# Editing a minibinder against Endonuclease VII

Target, Endonuclease VII: MKRRARRDYSHDRHILETYGITTEQYWAIYRHQGGVCAGCQRAKGLRKKLSVDHCHKTGLVRGLLCQKCNRDVLGHLRDEIAAFQRFITYLRSPPAVEAIGVVITPDMREV

Starting binder: SPEEALKEDFRKLLRFARKVLARMRRELAEAKRNADPGSERDQREIRRMERNVREMEQVIAVIEREIQ

Here is the predicted structure of the unmutated complex.
């Protein structure tokens, strides 16, 4: 039985098929965000990988968030005022766009 | 349009921000009811909570401008 020690095929496959993001692009965004969730700036995604966030109306890939921040649950944040200020900047200047350019999820591309 | 999609995301953010402000205002009101008026520690805490409410109101104003 062959196993590629350096790849997680199920995660790689999921982000590519669902969001149009290669593994290399995921890690480029991750590094651009300083290795943490762009929302709470605490979750590192070491055990549960960060979620790829996207605009539901346009499909724009915006960045990587932990599950709580991705579901718009801000109540777990320690400095809520600063967190809202970060999300204002996040929506205006998404870190994924800065790191890898505009990527639209496959299901939202125009024909 | 991308502009309308962004405004809709700011509307979602605004809904969460308003819930947080309401909680902060309830906590401030409770603190004022429970505080010892002769305790400087309690009064400093109330002043801190009042500043936080004002800051959250300013954040909400910024979000509201993004929707206009």
């Amino acid at each position: 039985m062959k196993r590629r020690a350096r790849r997680d095929y199920s995660h790689d496959r999921h982000i590519l098929e669902t969001y149009g993001i290669t593994t290399e692009q995921y890690w480029a965004i991750y590094r651009h965000q300083g290795g943490v969730c762009a929302g709470c700036q605490r979750a590192k995604g070491l055990r549960k990988k960060l979620s790829v966030d996207h605009c539901h109306k346009t499909g724009l890939v915006r960045g990587l968030l932990c599950q709580k921040c991705n579901r718009d649950v801000l109540g777990h944040l320690r400095d809520e005022i600063a967190a809202f200020q970060r999300f204002i900047t996040y929506l205006r200047s998404p870190p994924a766009v800065e790191a890898i350019g505009v990527v639209i999820t496959p299901d939202m591309r125009e024909v | 349009s991308p502009e309308e999609a962004l405004k809709e995301d700011f509307r979602k953010l605004l809904r969460f921000a308003r819930k947080v402000l309401a909680r902060m205002r309830r906590e401030l009101a409770e603190a004022k009811r429970n505080a010892d008026p002769g305790s400087e520690r309690d009064q400093r805490e109330i002043r801190r909570m009042e500043r936080n409410v004002r800051e959250m109101e300013q954040v909400i104003a910024v979000i509201e401008r993004e929707i206009q």

All structures and binding effects described here were predicted by computation, and none was measured experimentally.

## Step 1: F10→L + R23→K

The binder edits F10→L + R23→K decreased predicted affinity. In the binder's first helix, F10 had rested against target I88 and L91, whereas the smaller leucine reached only L91. K23 kept the positive charge but not the salt bridge to target E80, which also lost contact with binder V20. The starting design remained the current lead.

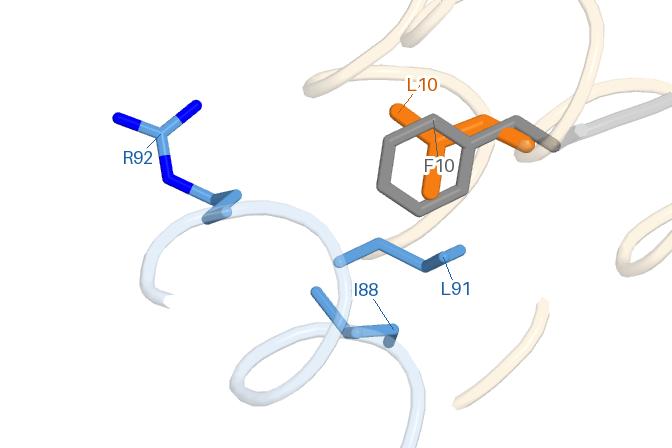
F10→L beside target I88, L91 and R92, with the old side chain gray, the new one orange and target residues blue. Dashes in these pictures mark polar contacts in a single prediction; the text counts only contacts that most of the models share.

## Step 2: L13→Q + F16→K

L13→Q + F16→K gave a far poorer predicted binder, which could not be placed reliably on the target. Both original side chains had covered target F84, and L13 also met F87. Polar replacements may have suited this aromatic patch poorly, although this step did not separate their effects.

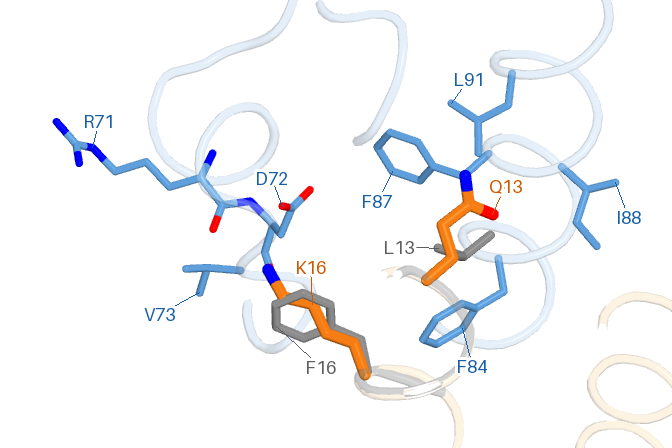
L13→Q + F16→K laid onto the earlier pose, near target F84, F87 and I88.

## Step 3: A5→E + R23→N

With A5→E + R23→N, the design was predicted to bind worse. E5 retained the contact with target K57 and added T58. The short, neutral N23 could not pair with target E80, and binder V20 again lost E80, suggesting that the arginine helped secure this region.

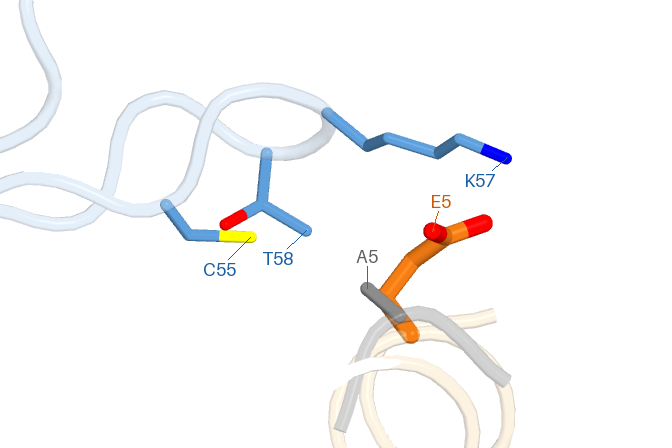
A5→E beside target C55, K57 and T58.

## Step 4: D9→Y + F16→R

D9→Y + F16→R was predicted to destabilize the complex greatly. The edits removed the carboxylate paired with target R62 and a ring lying against target F84. No dependable binding arrangement emerged, and either loss could have contributed.

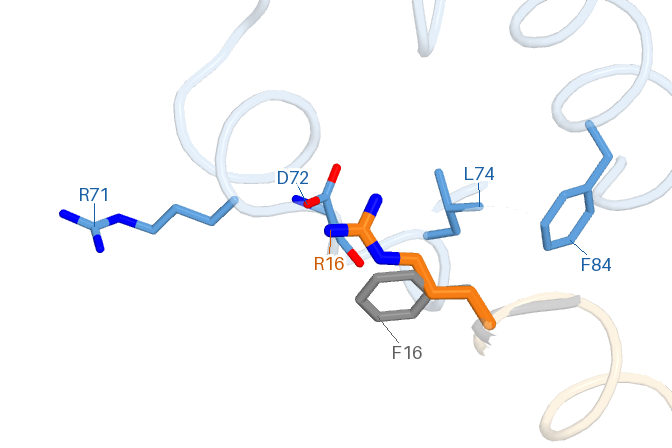
F16→R laid onto the earlier pose, near target R71, D72, L74 and F84.

## Step 5: F10→Y + E66→D

The F10→Y + E66→D variant underperformed the current lead in silico. Y10 kept its hydrophobic neighbours and added a hydrogen bond to the backbone of target I88. In the binder's second helix, the shorter D66 still formed a salt bridge with target R92 but no longer lay against it, and binder V62 lost target I88. The lost packing may have outweighed the new bond.

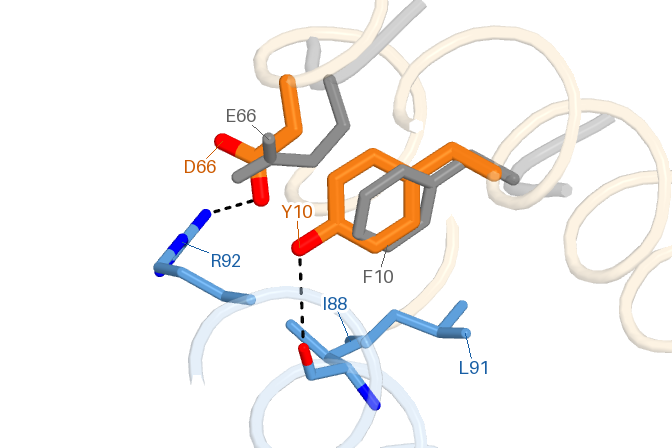
F10→Y + E66→D beside target I88, L91 and R92.

## Step 6: F16→G + V59→I

F16→G + V59→I left predicted affinity essentially unchanged, and neither edit was kept. G16 only grazed target F84, but I59 reached target I81 and F84 in addition to Q85, and binder M24 gained contact with I81. These gains plausibly offset the missing ring.

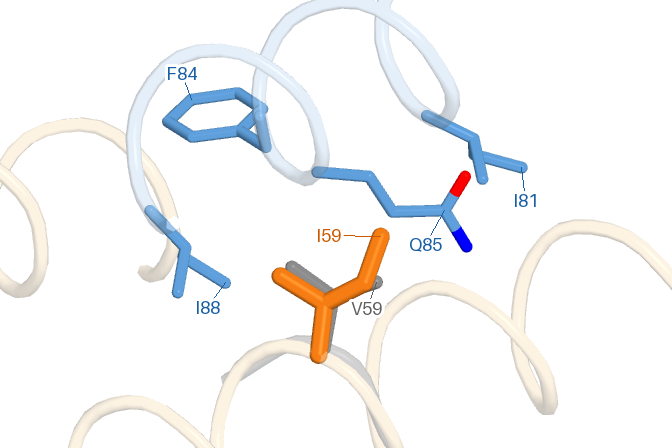
V59→I beside target I81, F84, Q85 and I88.

## Step 7: F16→K + E55→Q

F16→K + E55→Q increased predicted affinity, and this variant became the current lead. K16 stayed against target F84 and also reached L74 in a target loop, while Q55 touched target I81 as E55 had. Lysine's long hydrocarbon stem can supply packing, and removing the acid at position 55 may have eased repulsion from target D79 and E80. Neither edit was isolated, but the tolerance of K16 here pointed to L13→Q as the likelier problem in step 2.

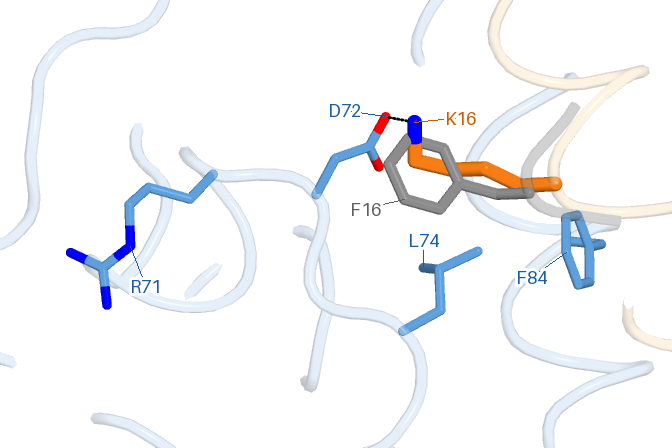
F16→K beside target R71, D72, L74 and F84.

## Step 8: K16→L + M56→W

K16→L + M56→W made a poorer predicted binder than the current lead. L16 added target V73 and W56 added target E80, while binder L13 and V59 gained target I88 and I81, respectively. However, binder V20 lost target E80 and F84, and the salt bridge from binder R23 to E80 disappeared. The bulky tryptophan may have displaced interactions more useful than those gained.

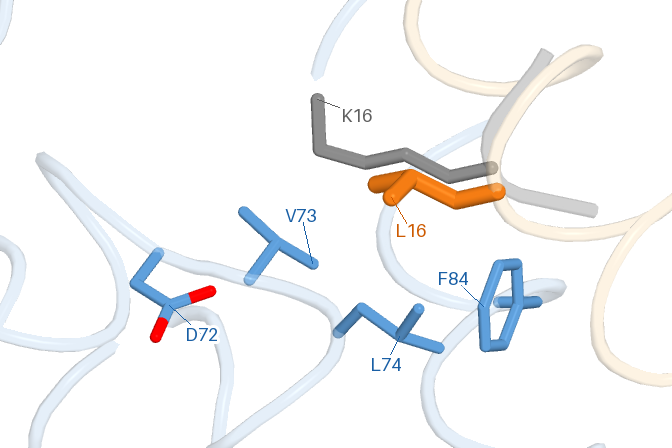
K16→L beside target D72, V73, L74 and F84.

## Step 9: L6→R + L13→A

After L6→R + L13→A, predicted affinity decreased sharply, and the binder's placement became uncertain. L6 had met target L91, and L13 target F84 and F87. Adding a charge at one position and shortening the other probably left this hydrophobic surface poorly covered.

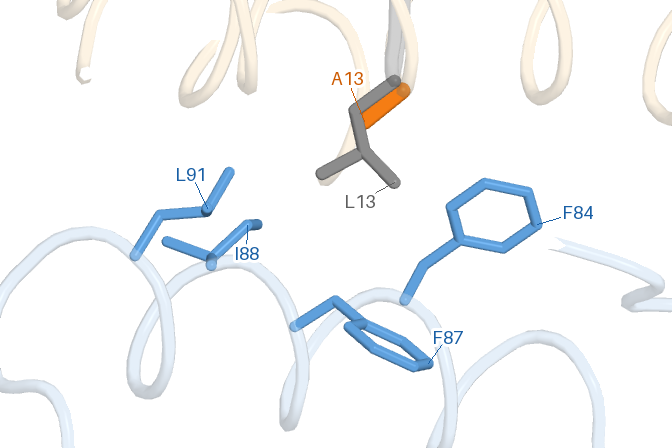
L13→A laid onto the earlier pose, near target F84, F87, I88 and L91.

## Step 10: V20→S + E40→R

The V20→S + E40→R design was predicted to bind much worse, with no well-defined complex. V20 had sat against target E80 and F84, whereas E40 had no persistent target partner. Losing the nonpolar valine was the more direct explanation, although an indirect effect of R40 could not be excluded.

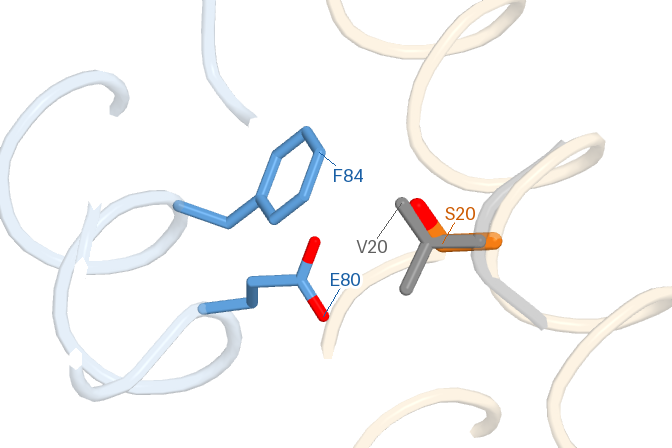
V20→S laid onto the earlier pose, near target E80 and F84.

## Step 11: A5→Q + I63→F

A5→Q + I63→F underperformed by a wide margin in silico. A5 had adjoined target K57 and I63 target I88, but the new contacts could not be assigned reliably. Because the similarly sized glutamate had fitted at position 5 in step 3, crowding by F63 seemed the more plausible cause.

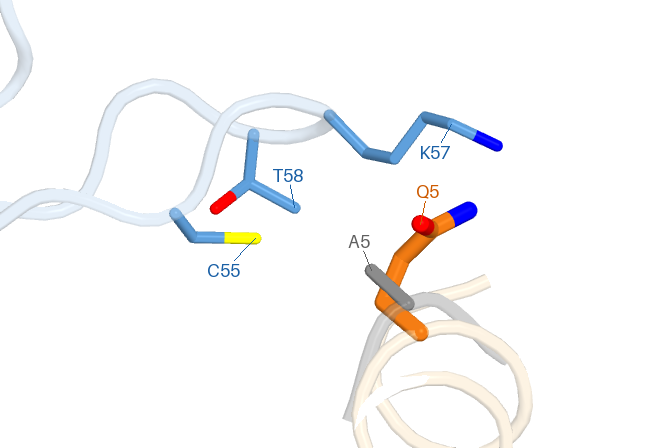
A5→Q beside target C55, K57 and T58.

## Step 12: D9→I + V59→L

D9→I + V59→L was predicted to destabilize the complex severely, leaving its geometry unresolved. Isoleucine could not reproduce the salt bridge from D9 to target R62, a loss shared with step 4. Leucine's different branching may also have fitted poorly where V59 had met target Q85.

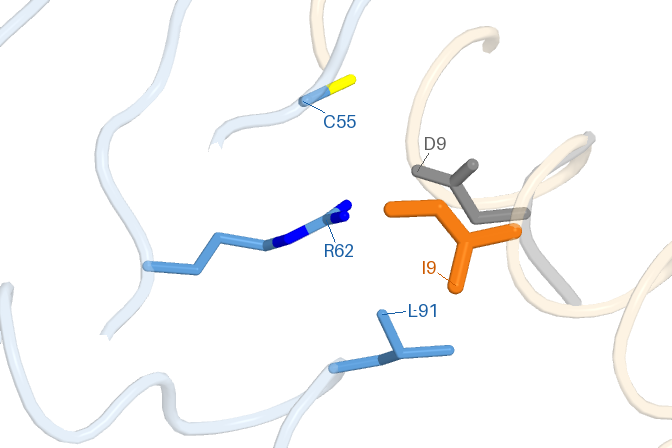
D9→I laid onto the earlier pose, near target C55, R62 and L91.

## Step 13: F10→L + A17→H

Combining F10→L + A17→H produced a much poorer predicted binder without a credible docking arrangement. Leucine at position 10 had already failed to reach target I88 in step 1. Histidine may additionally have been too large for the space A17 occupied against target F84.

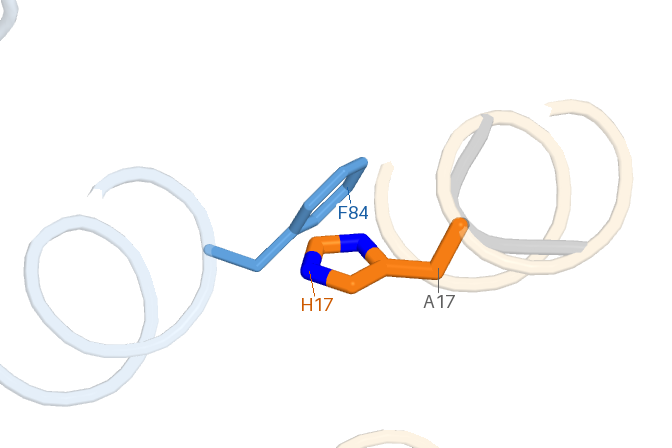
A17→H laid onto the earlier pose, near target F84.

## Step 14: V20→Y + E66→Y

With V20→Y + E66→Y, predicted affinity decreased steeply, and no trustworthy interface was obtained. Y20 may have overfilled the site beside target E80 and F84, while Y66 lacked the charge that had paired E66 with target R92.

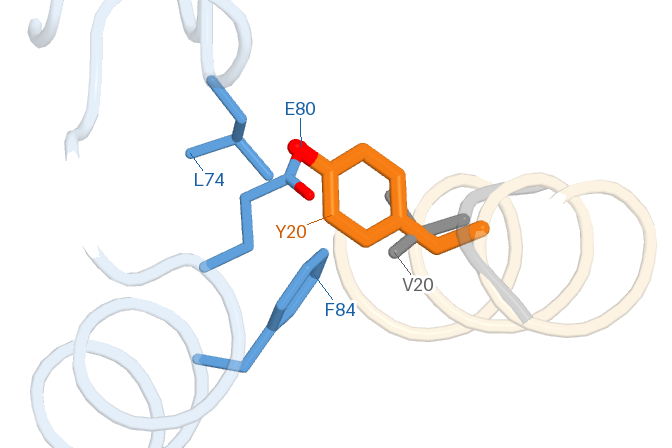
V20→Y laid onto the earlier pose, near target L74, E80 and F84.

## Step 15: A5→Q + L13→Y

The binder carrying A5→Q + L13→Y was predicted to bind far worse, and its orientation was unclear. Tyrosine may have been too bulky for the leucine's site against target F84 and F87. However, A5→Q, beside target K57, had also featured in step 11 and could have contributed both times.

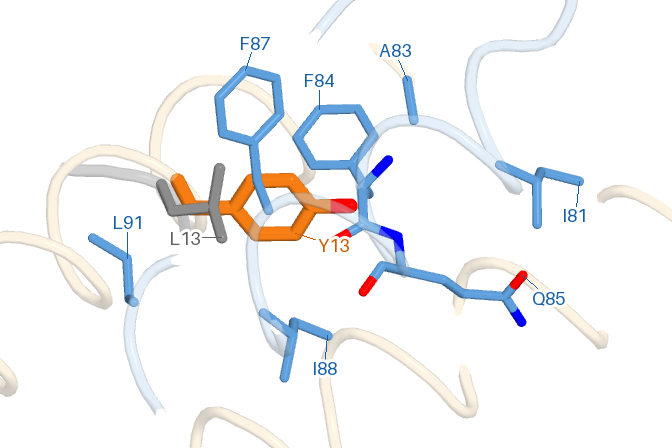
L13→Y laid onto the earlier pose, near target F84, F87, I88 and L91.

## Step 16: E45→R + N52→R

E45→R + N52→R outperformed the current lead in silico, and both edits were kept. R52 preserved the asparagine's contact with target I81 and added a salt bridge to D79 in a target loop, a plausible source of the gain. Position 45 had no lasting target contact before or after, although its charge reversal could have acted indirectly.

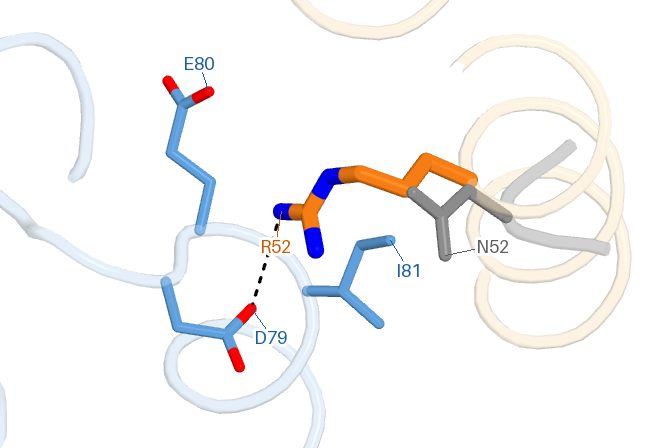
N52→R beside target D79, E80 and I81.

## Final design: F16→K + E45→R + N52→R + E55→Q

The best design combined the edits of steps 7 and 16. It was predicted to bind far better than the starting binder, with a confidently modelled interface. In this complex, binder F10 also reached target R92 and binder L13 reached target I88, while K16 retained target F84 but not L74.

Final binder: SPEEALKEDFRKLLRKARKVLARMRRELAEAKRNADPGSERDQRRIRRMERRVRQMEQVIAVIEREIQ

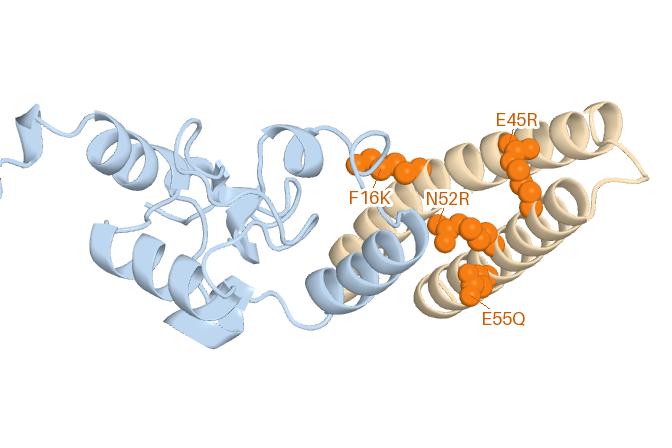
The final complex, with the target pale blue, the binder pale orange and side chains that differ from the start as orange spheres.

## What the predictions favored

The predictions favored closely fitted hydrophobic coverage of the target helix bearing I81, F84, F87, I88 and L91. The binder supplied this through L6, F10, L13, the small A17 and V20 on its first helix, and M56, V59, V62 and I63 on its second. Around that core, they favored complementary charges: binder D9 and E66 opposite target R62 and R92, and binder R23 and R52 opposite target E80 and D79. Binder position 16 did not require a ring, and lysine there was favored together with a neutral glutamine at 55.

Because the edits came in pairs, individual preferences remained inferences. The predictions argued against removing the salt bridges, replacing binder F10, making L13 or V20 smaller or more polar, and placing bulky rings at binder positions 13, 17, 20, 56 or 63. Added contacts did not raise predicted affinity when established packing or charge pairing was lost in exchange.